# Shaping a minibinder against mycobacterial PE cleavage protein A

An asparagine in a loop of the target marks this site, hydrogen bonding to the backbone of the turn between the binder's second and third helices. The target is a Mycobacterium protein containing a PE cleavage protein A C-terminal domain, and the binder has 67 residues. All structures here are predicted, and effects on binding are computed from them rather than measured.

Target sequence: MGGHANVVTTALPGQLNEGELINVPQGYLQFGPNTGTPITSVTGAPITTLDVQFGGYDPLGPYYPVTSIVDSGGNHGTIPGIILGTGQTSGIVPPGTTISISTNNNQTLLYSYTTTATDSPVVTGNVPMNTGLMPFALGPVYISNSPSGVGAVVFNYPPP

Starting binder: MMTLKELYKIAEKLFNKFKKEYPSLSDEEIKEKVVKEFKEEFEKRGLYNFGVLIQLIKMELDEVISN

The predicted pose of the binder on its target:
């Protein structure tokens, strides 16, 4: 008879070493290989480089590359104020701002959303961007668990 | 495949168990103890990139604490 571990130990499936598919909109979690339909991916998890645009996606740019964390930071995450061009280091991104997130290597759009007074990233100083749960709220995301430690994030949905 | 509700129920069950077992710990200390158990179990099973799962668990436990 084990100690406290029996609650978590008995509830989780066996090996989890391949990765996890997190489907917040449908409310499920699946360990193993990606069973979603891969649309776009980035190299590096949880830390990667993403490109940011304001005012809608424009394949011609400009793009603001930013070191990013794709796995924490609350519902709406954070954005460093330097990329806003306003000098802000606190507060929220102004409501009504469209934020588009793209891959750094070839500027493929990953997701986009428009801020509101209640649903907006917090503006920070010059630190990495945190996506928060925004990309996970939009559709299934697979996070690979690479033995080499690099990892990847696979977005199993087209940009909304 | 498991549901996120099942994951959240496991976290709440363990939180309530630790509250009974460690009555002198604050709710935040109990939350961190629950999070530690999940991290250790994930690591035992070879999962390295568990940060999003931990964030989802923390958010659920914050709801439990608020109620």
């Amino acid at each position: 008879m084990g100690g406290h571990a029996n609650v978590v130990t008995t509830a989780l499936p066996g090996q989890l070493n391949e990765g996890e598919l997190i489907n917040v909109p449908q409310g499920y979690l699946q360990f193993g290989p990606n069973t979603g339909t891969p649309i776009t991916s980035v190299t590096g998890a949880p830390i990667t480089t993403l490109d940011v645009q304001f005012g809608g996606y424009d394949p011609l740019g400009p793009y603001y590359p930013v070191t990013s964390i794709v796995d924490s930071g609350g519902n709406h995450g954070t954005i460093p104020g330097i990329i806003l061009g306003t000098g802000q280091t606190s507060g929220i991104v102004p409501p009504g701002t469209t934020i588009s997130i793209s891959t750094n290597n070839n500027q493929t759009l990953l997701y986009s959303y428009t801020t509101t007074a209640t649903d907006s990233p917090v503006v920070t100083g010059n630190v990495p961007m945190n996506t928060g749960l925004m990309p996970f709220a939009l559709g299934p995301v697979y996070i690979s668990n690479s033995p080499s430690g690099v990892g990847a994030v696979v977005f199993n949905y087209p940009p909304p | 495949m498991m549901t996120l509700k099942e994951l959240y129920k496991i976290a709440e069950k363990l939180f309530n168990k630790f509250k009974k077992e460690y009555p002198s710990l604050s709710d935040e200390e109990i939350k961190e103890k629950v999070v530690k158990e999940f991290k250790e179990e994930f690591e035992k099973r070879g999962l390295y990139n568990f940060g999003v799962l931990i964030q989802l668990i923390k958010m659920e436990l914050d709801e439990v604490i608020s109620n």

Each round applies several swaps to the best design so far, so an outcome belongs to the whole group. Residues are the binder's unless marked as the target's.

## The central turn and the end of helix 2

Round 1 tries K13D, E21Q, L47Y and V52S. Lys13 touches target Val7, Glu21 grazes target His4, Leu47 lies against target Leu16 and Asn145, and Val52 meets target Ile22, Asp71, Phe136 and Ile143. Predicted affinity is lower. Tyr47 reaches target Glu20 but leaves target Leu16, while Ser52 loses both isoleucines. New polar contacts may not repay the lost hydrophobic ones.

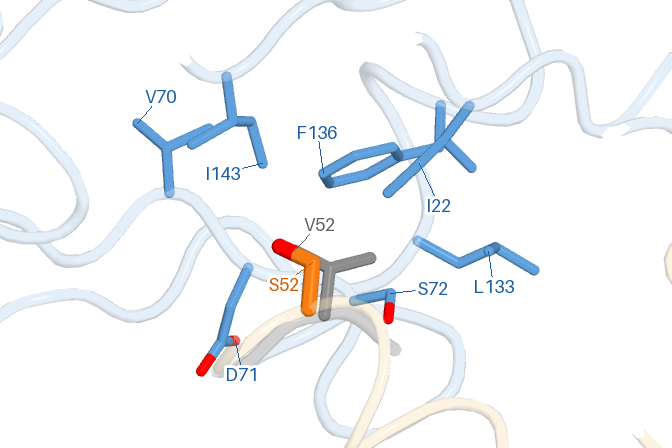
V52S near target Ile22, Asp71 and Phe136, with the old side chain gray, the new one orange and target residues blue. The close-ups each come from a single predicted structure, whose polar contacts are dashed; a bond that most other predictions lack is treated as absent in the text.

Round 2 makes L7T, G46E and Y48E. Leu7 brushes target Leu29, and the backbones of Gly46 and Tyr48, in the turn, hydrogen bond to target Asn145. Predicted binding is far weaker. The model cannot place the binder reliably, so new contacts are unknown. Glycine allows backbone angles that glutamate resists, so the turn may be distorted.

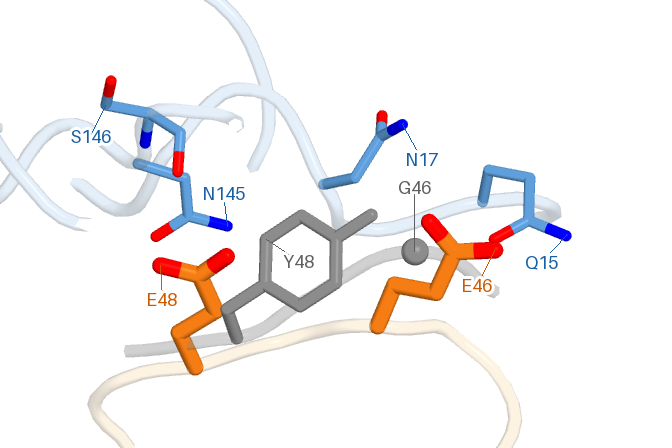
G46E and Y48E beside target Asn17 and Asn145.

Round 3 pairs E41A with R45Y in helix 2. Glu41 hydrogen bonds to target Thr9, and Arg45 to the target backbone at Thr9, Leu12, Pro13 and Gly14. The pair comes out behind in the prediction. Both new side chains touch the target without making those bonds. Arginine probably suits this spot because the end of a helix exposes carbonyl oxygens to hydrogen bond donors.

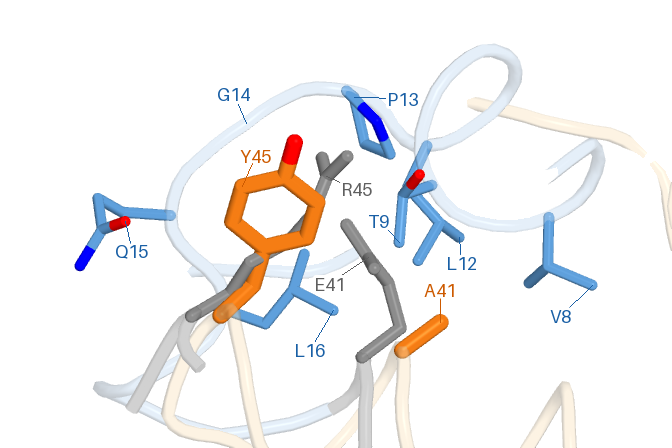
R45Y and E41A near target Thr9, Leu12 and Gly14.

Round 4 combines E37V, F38I and R45A. Glu37 grazes target Ala5, Phe38 rests on target Val8, and Arg45 holds the target backbone. Predicted affinity is much lower. Ile38 still meets target Val8, but Val37 has no lasting contact and Ala45 reaches only target Leu12. Losing the arginine's hydrogen bonds is a likely contributor.

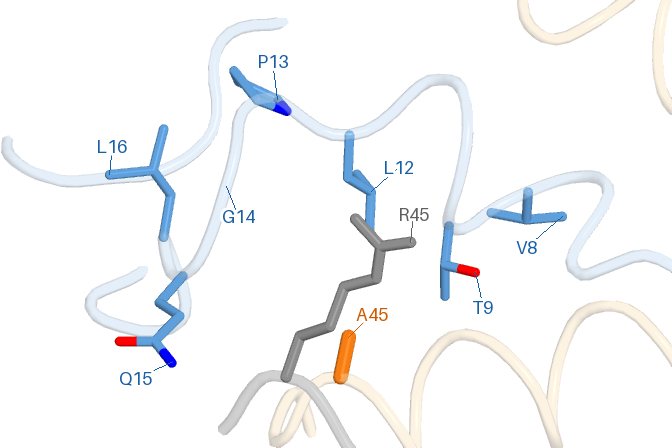
R45A facing target Leu12, Pro13 and Gly14.

Round 5 brings S24K, L47V, Y48H and Q55N. Ser24 has no stable target partner, Leu47 and Tyr48 both lie against target Asn145, and Gln55 touches target Ser72. The set is predicted to be harmful. Asn55 gains a hydrogen bond to target Asp71, but the side chains at 47 and 48 leave target Asn145, and Gly46 loses its bond there. The turn seems less well seated.

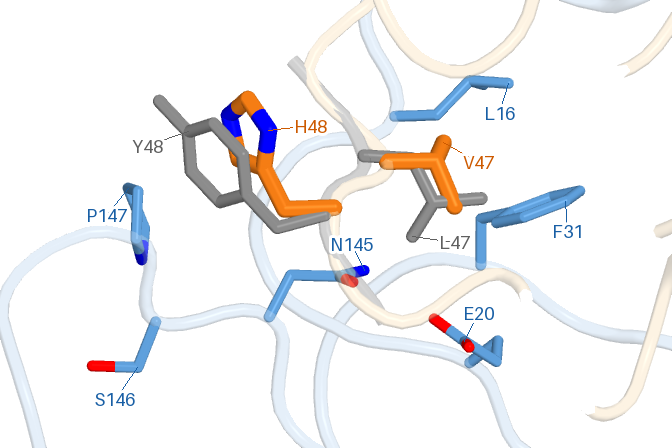
L47V and Y48H near target Leu16 and Asn145.

Round 6 tests L14I, K17H and R45S. Leu14 and Lys17 skim the area around target His4, while Arg45 bonds to the target backbone. Predicted binding is weaker. Ile14 and His17 make no lasting contact, and Ser45 scarcely reaches the target. Serine can donate a hydrogen bond but is probably too short here.

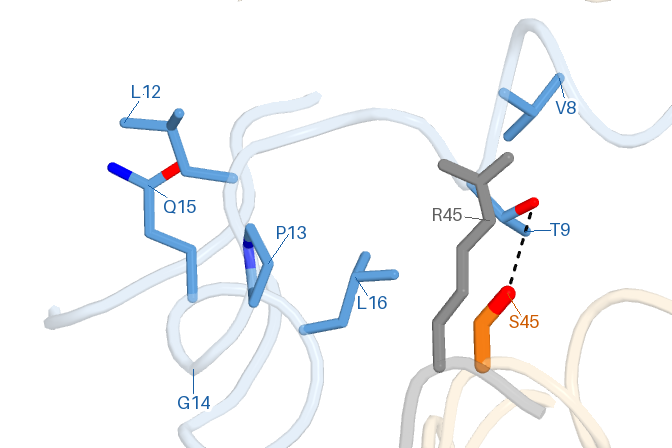
R45S opposite target Thr9, Gly14 and Leu16.

Round 7 applies M2F, L14S, E21D and L47Y. Met2 pairs its backbone with target Leu29, Leu14 and Glu21 graze target His4, and Leu47 spans target Leu16 and Asn145. The design falls far behind in the prediction. Yet Phe2 adds target Pro13 and Phe31, and Tyr47 hydrogen bonds to target Glu20. As in round 1, Arg45 loses its backbone bond to target Leu16, suggesting that a bulky ring at 47 displaces its neighbors.

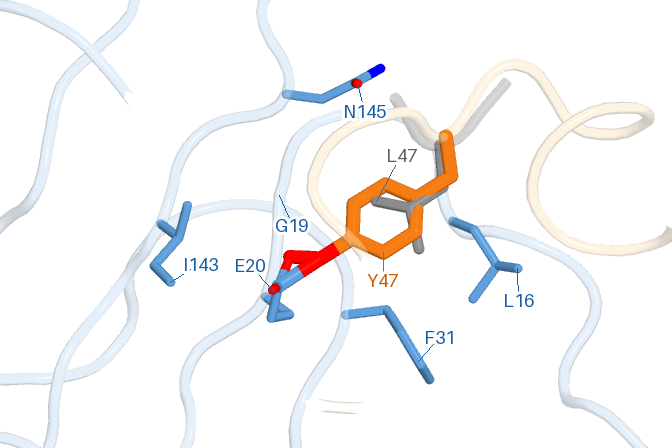
L47Y among target Leu16, Glu20 and Phe31.

Round 8 makes I10V, F18Y and R45I. Ile10 covers target Val7, Val8 and Ala11, Phe18 touches target His4, and Arg45 bonds along the target backbone. Predicted affinity drops. Val10 shifts toward target His4, and Tyr18 loses contact. Ile45 bonds to target Asn17 through its backbone, but its side chain cannot donate hydrogen bonds, a probable cost. The starting binder remains the best design so far.

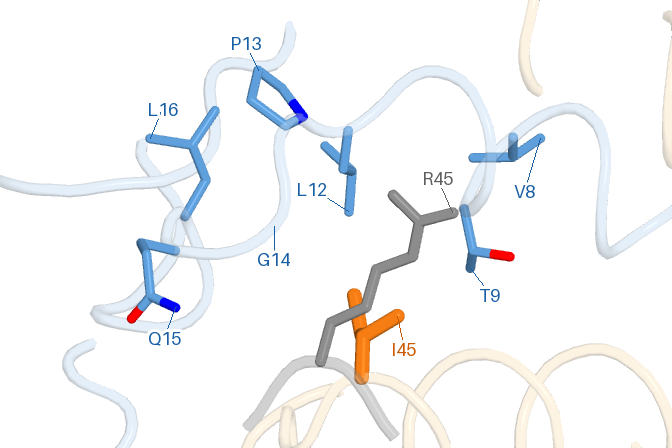
R45I near target Thr9, Leu12 and Leu16.

## The target's strands and the helix beside them

Round 9 pairs K17E with L53I. Lys17 lightly touches target His4 and its neighbors, and Leu53, in helix 3, sits on the target's strand residues Ile22, Leu29 and Phe31. Predicted affinity is higher, and both swaps are carried forward. Glu17 and Leu14 now settle against target His4, while Ile53 trades target Ile22 for target Glu20. Glutamate may suit the histidine better than lysine does, and isoleucine preserves hydrophobic cover, but neither effect is isolated.

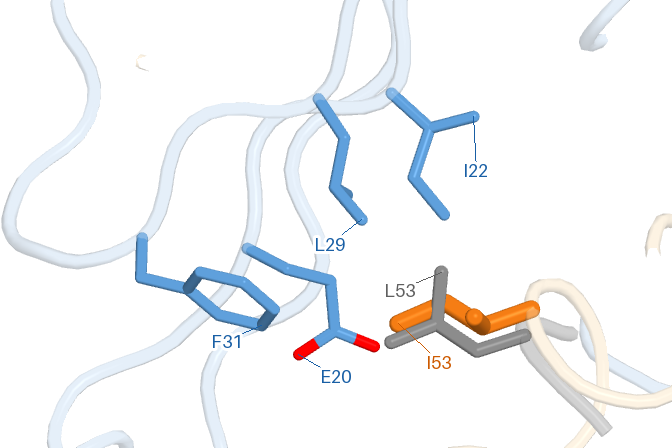
L53I over target Glu20, Ile22, Leu29 and Phe31.

Round 10 tries I10Q, F18I and F38W. Ile10 and Phe38 share target Val8, and Phe18 meets target His4. Predicted binding is about the same, and the swaps are not kept. Gln10 retains target Val7 and Ala11, Ile18 retains target His4, and Trp38 adds target Leu12. Extra packing may offset hydrogen bonds lost at Glu41 and Val52.

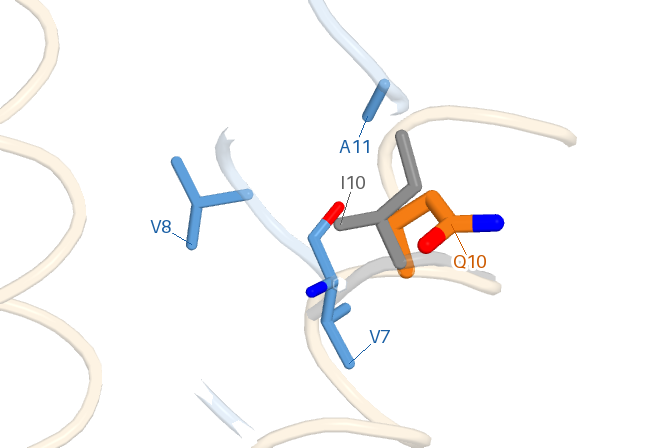
I10Q beside target Val7, Val8 and Ala11.

## The turn and the binder's N-terminus

Round 11 combines T3Q, R45Q, L47M and N49G. Thr3 brushes target Tyr28, Arg45 and Leu47 share target Leu16, and Asn49 hydrogen bonds to target Ser144 and Asn145. The group is predicted to be harmless, though it is not adopted. Gln3 stays marginal and Gly49 loses its bonds, but Gln45 bonds to the backbone of target Gln15, and Met47 covers target Leu16, Glu20 and Phe31. Glutamine, a long donor, may partly replace arginine, while flexible methionine may fit where tyrosine crowds.

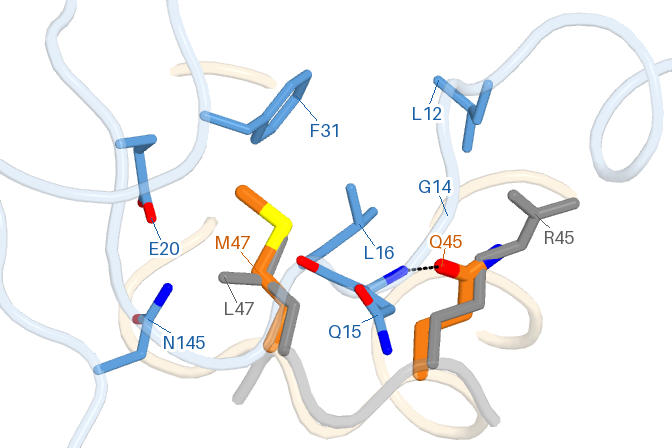
R45Q and L47M near target Gln15, Leu16 and Phe31.

Round 12 tests M1Y and L47T. Met1 leans on target Tyr28, and Leu47 on target Leu16 and Asn145. This pair comes out behind in the prediction. Tyr1 adds target Gln30, and Thr47 exchanges its packing for a bond to the backbone of target Leu16. As with Val47, Gly46 loses its bond to target Asn145, so short, beta-branched residues at 47 appear to support the turn poorly.

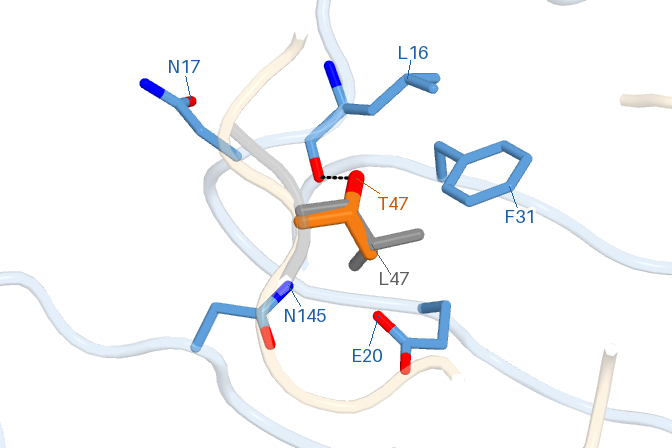
L47T beside target Leu16 and Asn145.

Round 13 brings T3L, L4Q, E21L and M59A. Thr3 skims target Gly27 and Tyr28, while Leu4 rests on both and pairs backbones with the glycine. In the best design so far, Glu21 hydrogen bonds to target His4 and Met59 touches target Asn75 and Leu133. Predicted binding is much weaker. Leu3 stays peripheral, Gln4 bonds to the backbone of target Tyr28 instead, and Leu21 and Ala59 lose contact. Several separate footholds probably weaken together.

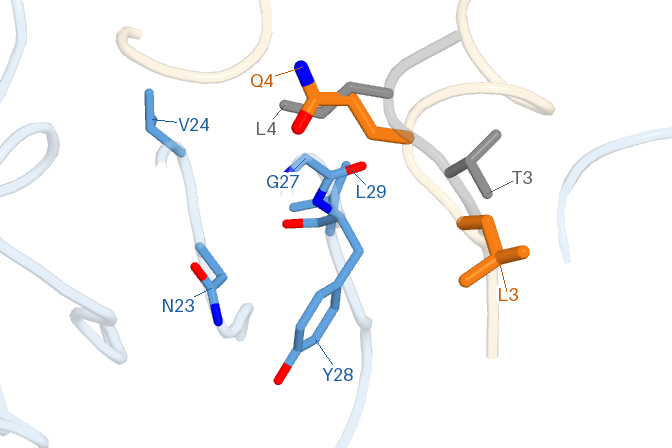
L4Q and T3L near target Gly27, Tyr28 and Leu29.

## Helix 3 and the rim of the site

Round 14 makes M2I, V52A and Q55S. Met2 touches target Leu12 and Leu29, Val52 meets target Ile22, Asp71 and Phe136, and Gln55 now reaches target Gly74 and Leu133. The design comes out ahead in the prediction and becomes the best design so far. Ile2 keeps the backbone bond to target Leu29 and adds packing there, Ala52 retains target Asp71 and Phe136, and Ser55 meets target Ser72. Ile53 gains target Ile22, so smaller side chains may let helix 3 settle better. Small size alone is therefore unlikely to explain round 1, with its Ser52.

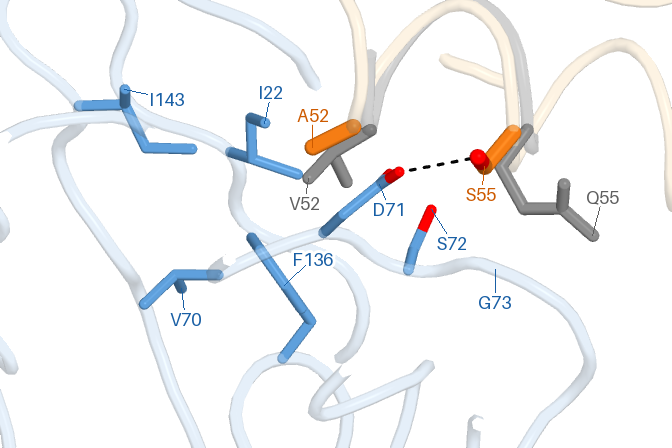
V52A and Q55S near target Asp71, Ser72 and Phe136.

Round 15 applies K13H, S24K, E41D and F50Y. Lys13 and Ser24 have no stable partner at this stage, Glu41 bonds to target Thr9, and Phe50 grazes target Glu20. Predicted affinity is higher, and all these swaps are kept. Asp41 preserves the bond with a shorter side chain, His13 and Tyr50 touch only lightly, and Lys24 stays free. The contacts do not explain the gain.

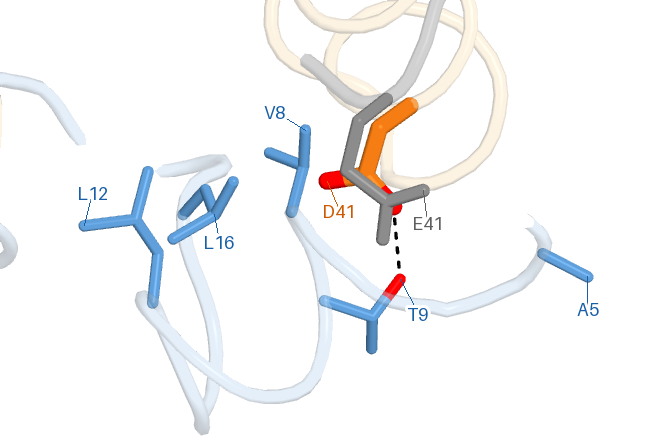
E41D beside target Val8 and Thr9.

Round 16 tries E17Q, E37I, Y48H and N49I. Glu17 touches target His4 and Glu37 grazes it, Tyr48 rests on target Pro147, and Asn49 bonds to the target backbone at Ala45 and Ser144. The set is predicted to be harmful. Gln17 and Ile37 both contact target His4, but His48 leaves the proline and Ile49 cannot make the side-chain bonds. These losses may matter jointly, since Gly49 is tolerated within the round 11 group.

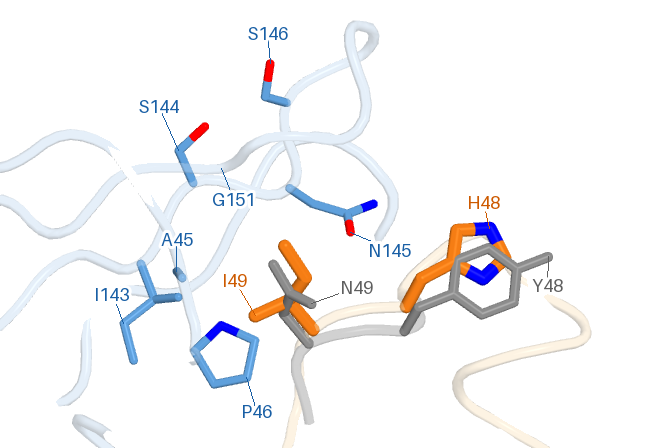
N49I and Y48H near target Ala45, Ser144 and Pro147.

## The interface as a whole

The overall best design comes from round 15. It carries M2I, K13H, K17E, S24K, E41D, F50Y, V52A, L53I and Q55S, and its predicted binding is far stronger than that of the starting binder.

Final binder: MITLKELYKIAEHLFNEFKKEYPKLSDEEIKEKVVKEFKEDFEKRGLYNYGAIISLIKMELDEVISN

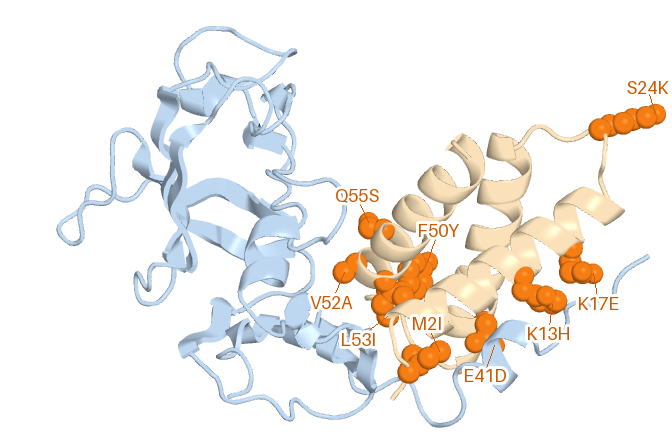
The final complex, with the target pale blue, the binder pale orange and side chains that differ from the start as orange spheres.

The predictions favor a long hydrogen bond donor at binder position 45, arginine or perhaps glutamine, facing the target backbone. They also favor Gly46, Tyr48 and Asn49 around target Asn145, with leucine or possibly methionine at 47. Aliphatic residues at 2, 4 and 53 suit the target's strands, small residues fit at 52 and 55, and acidic ones serve at 17 and 21 beside target His4 and at 41 beside target Thr9.

Although no swap is tested alone, the predictions argue against small, hydrophobic or aromatic residues at 45, against tyrosine, valine or threonine at 47, and against glutamates in the turn. They also discourage gaining new contacts at the expense of the backbone hydrogen bonds in and beside that turn.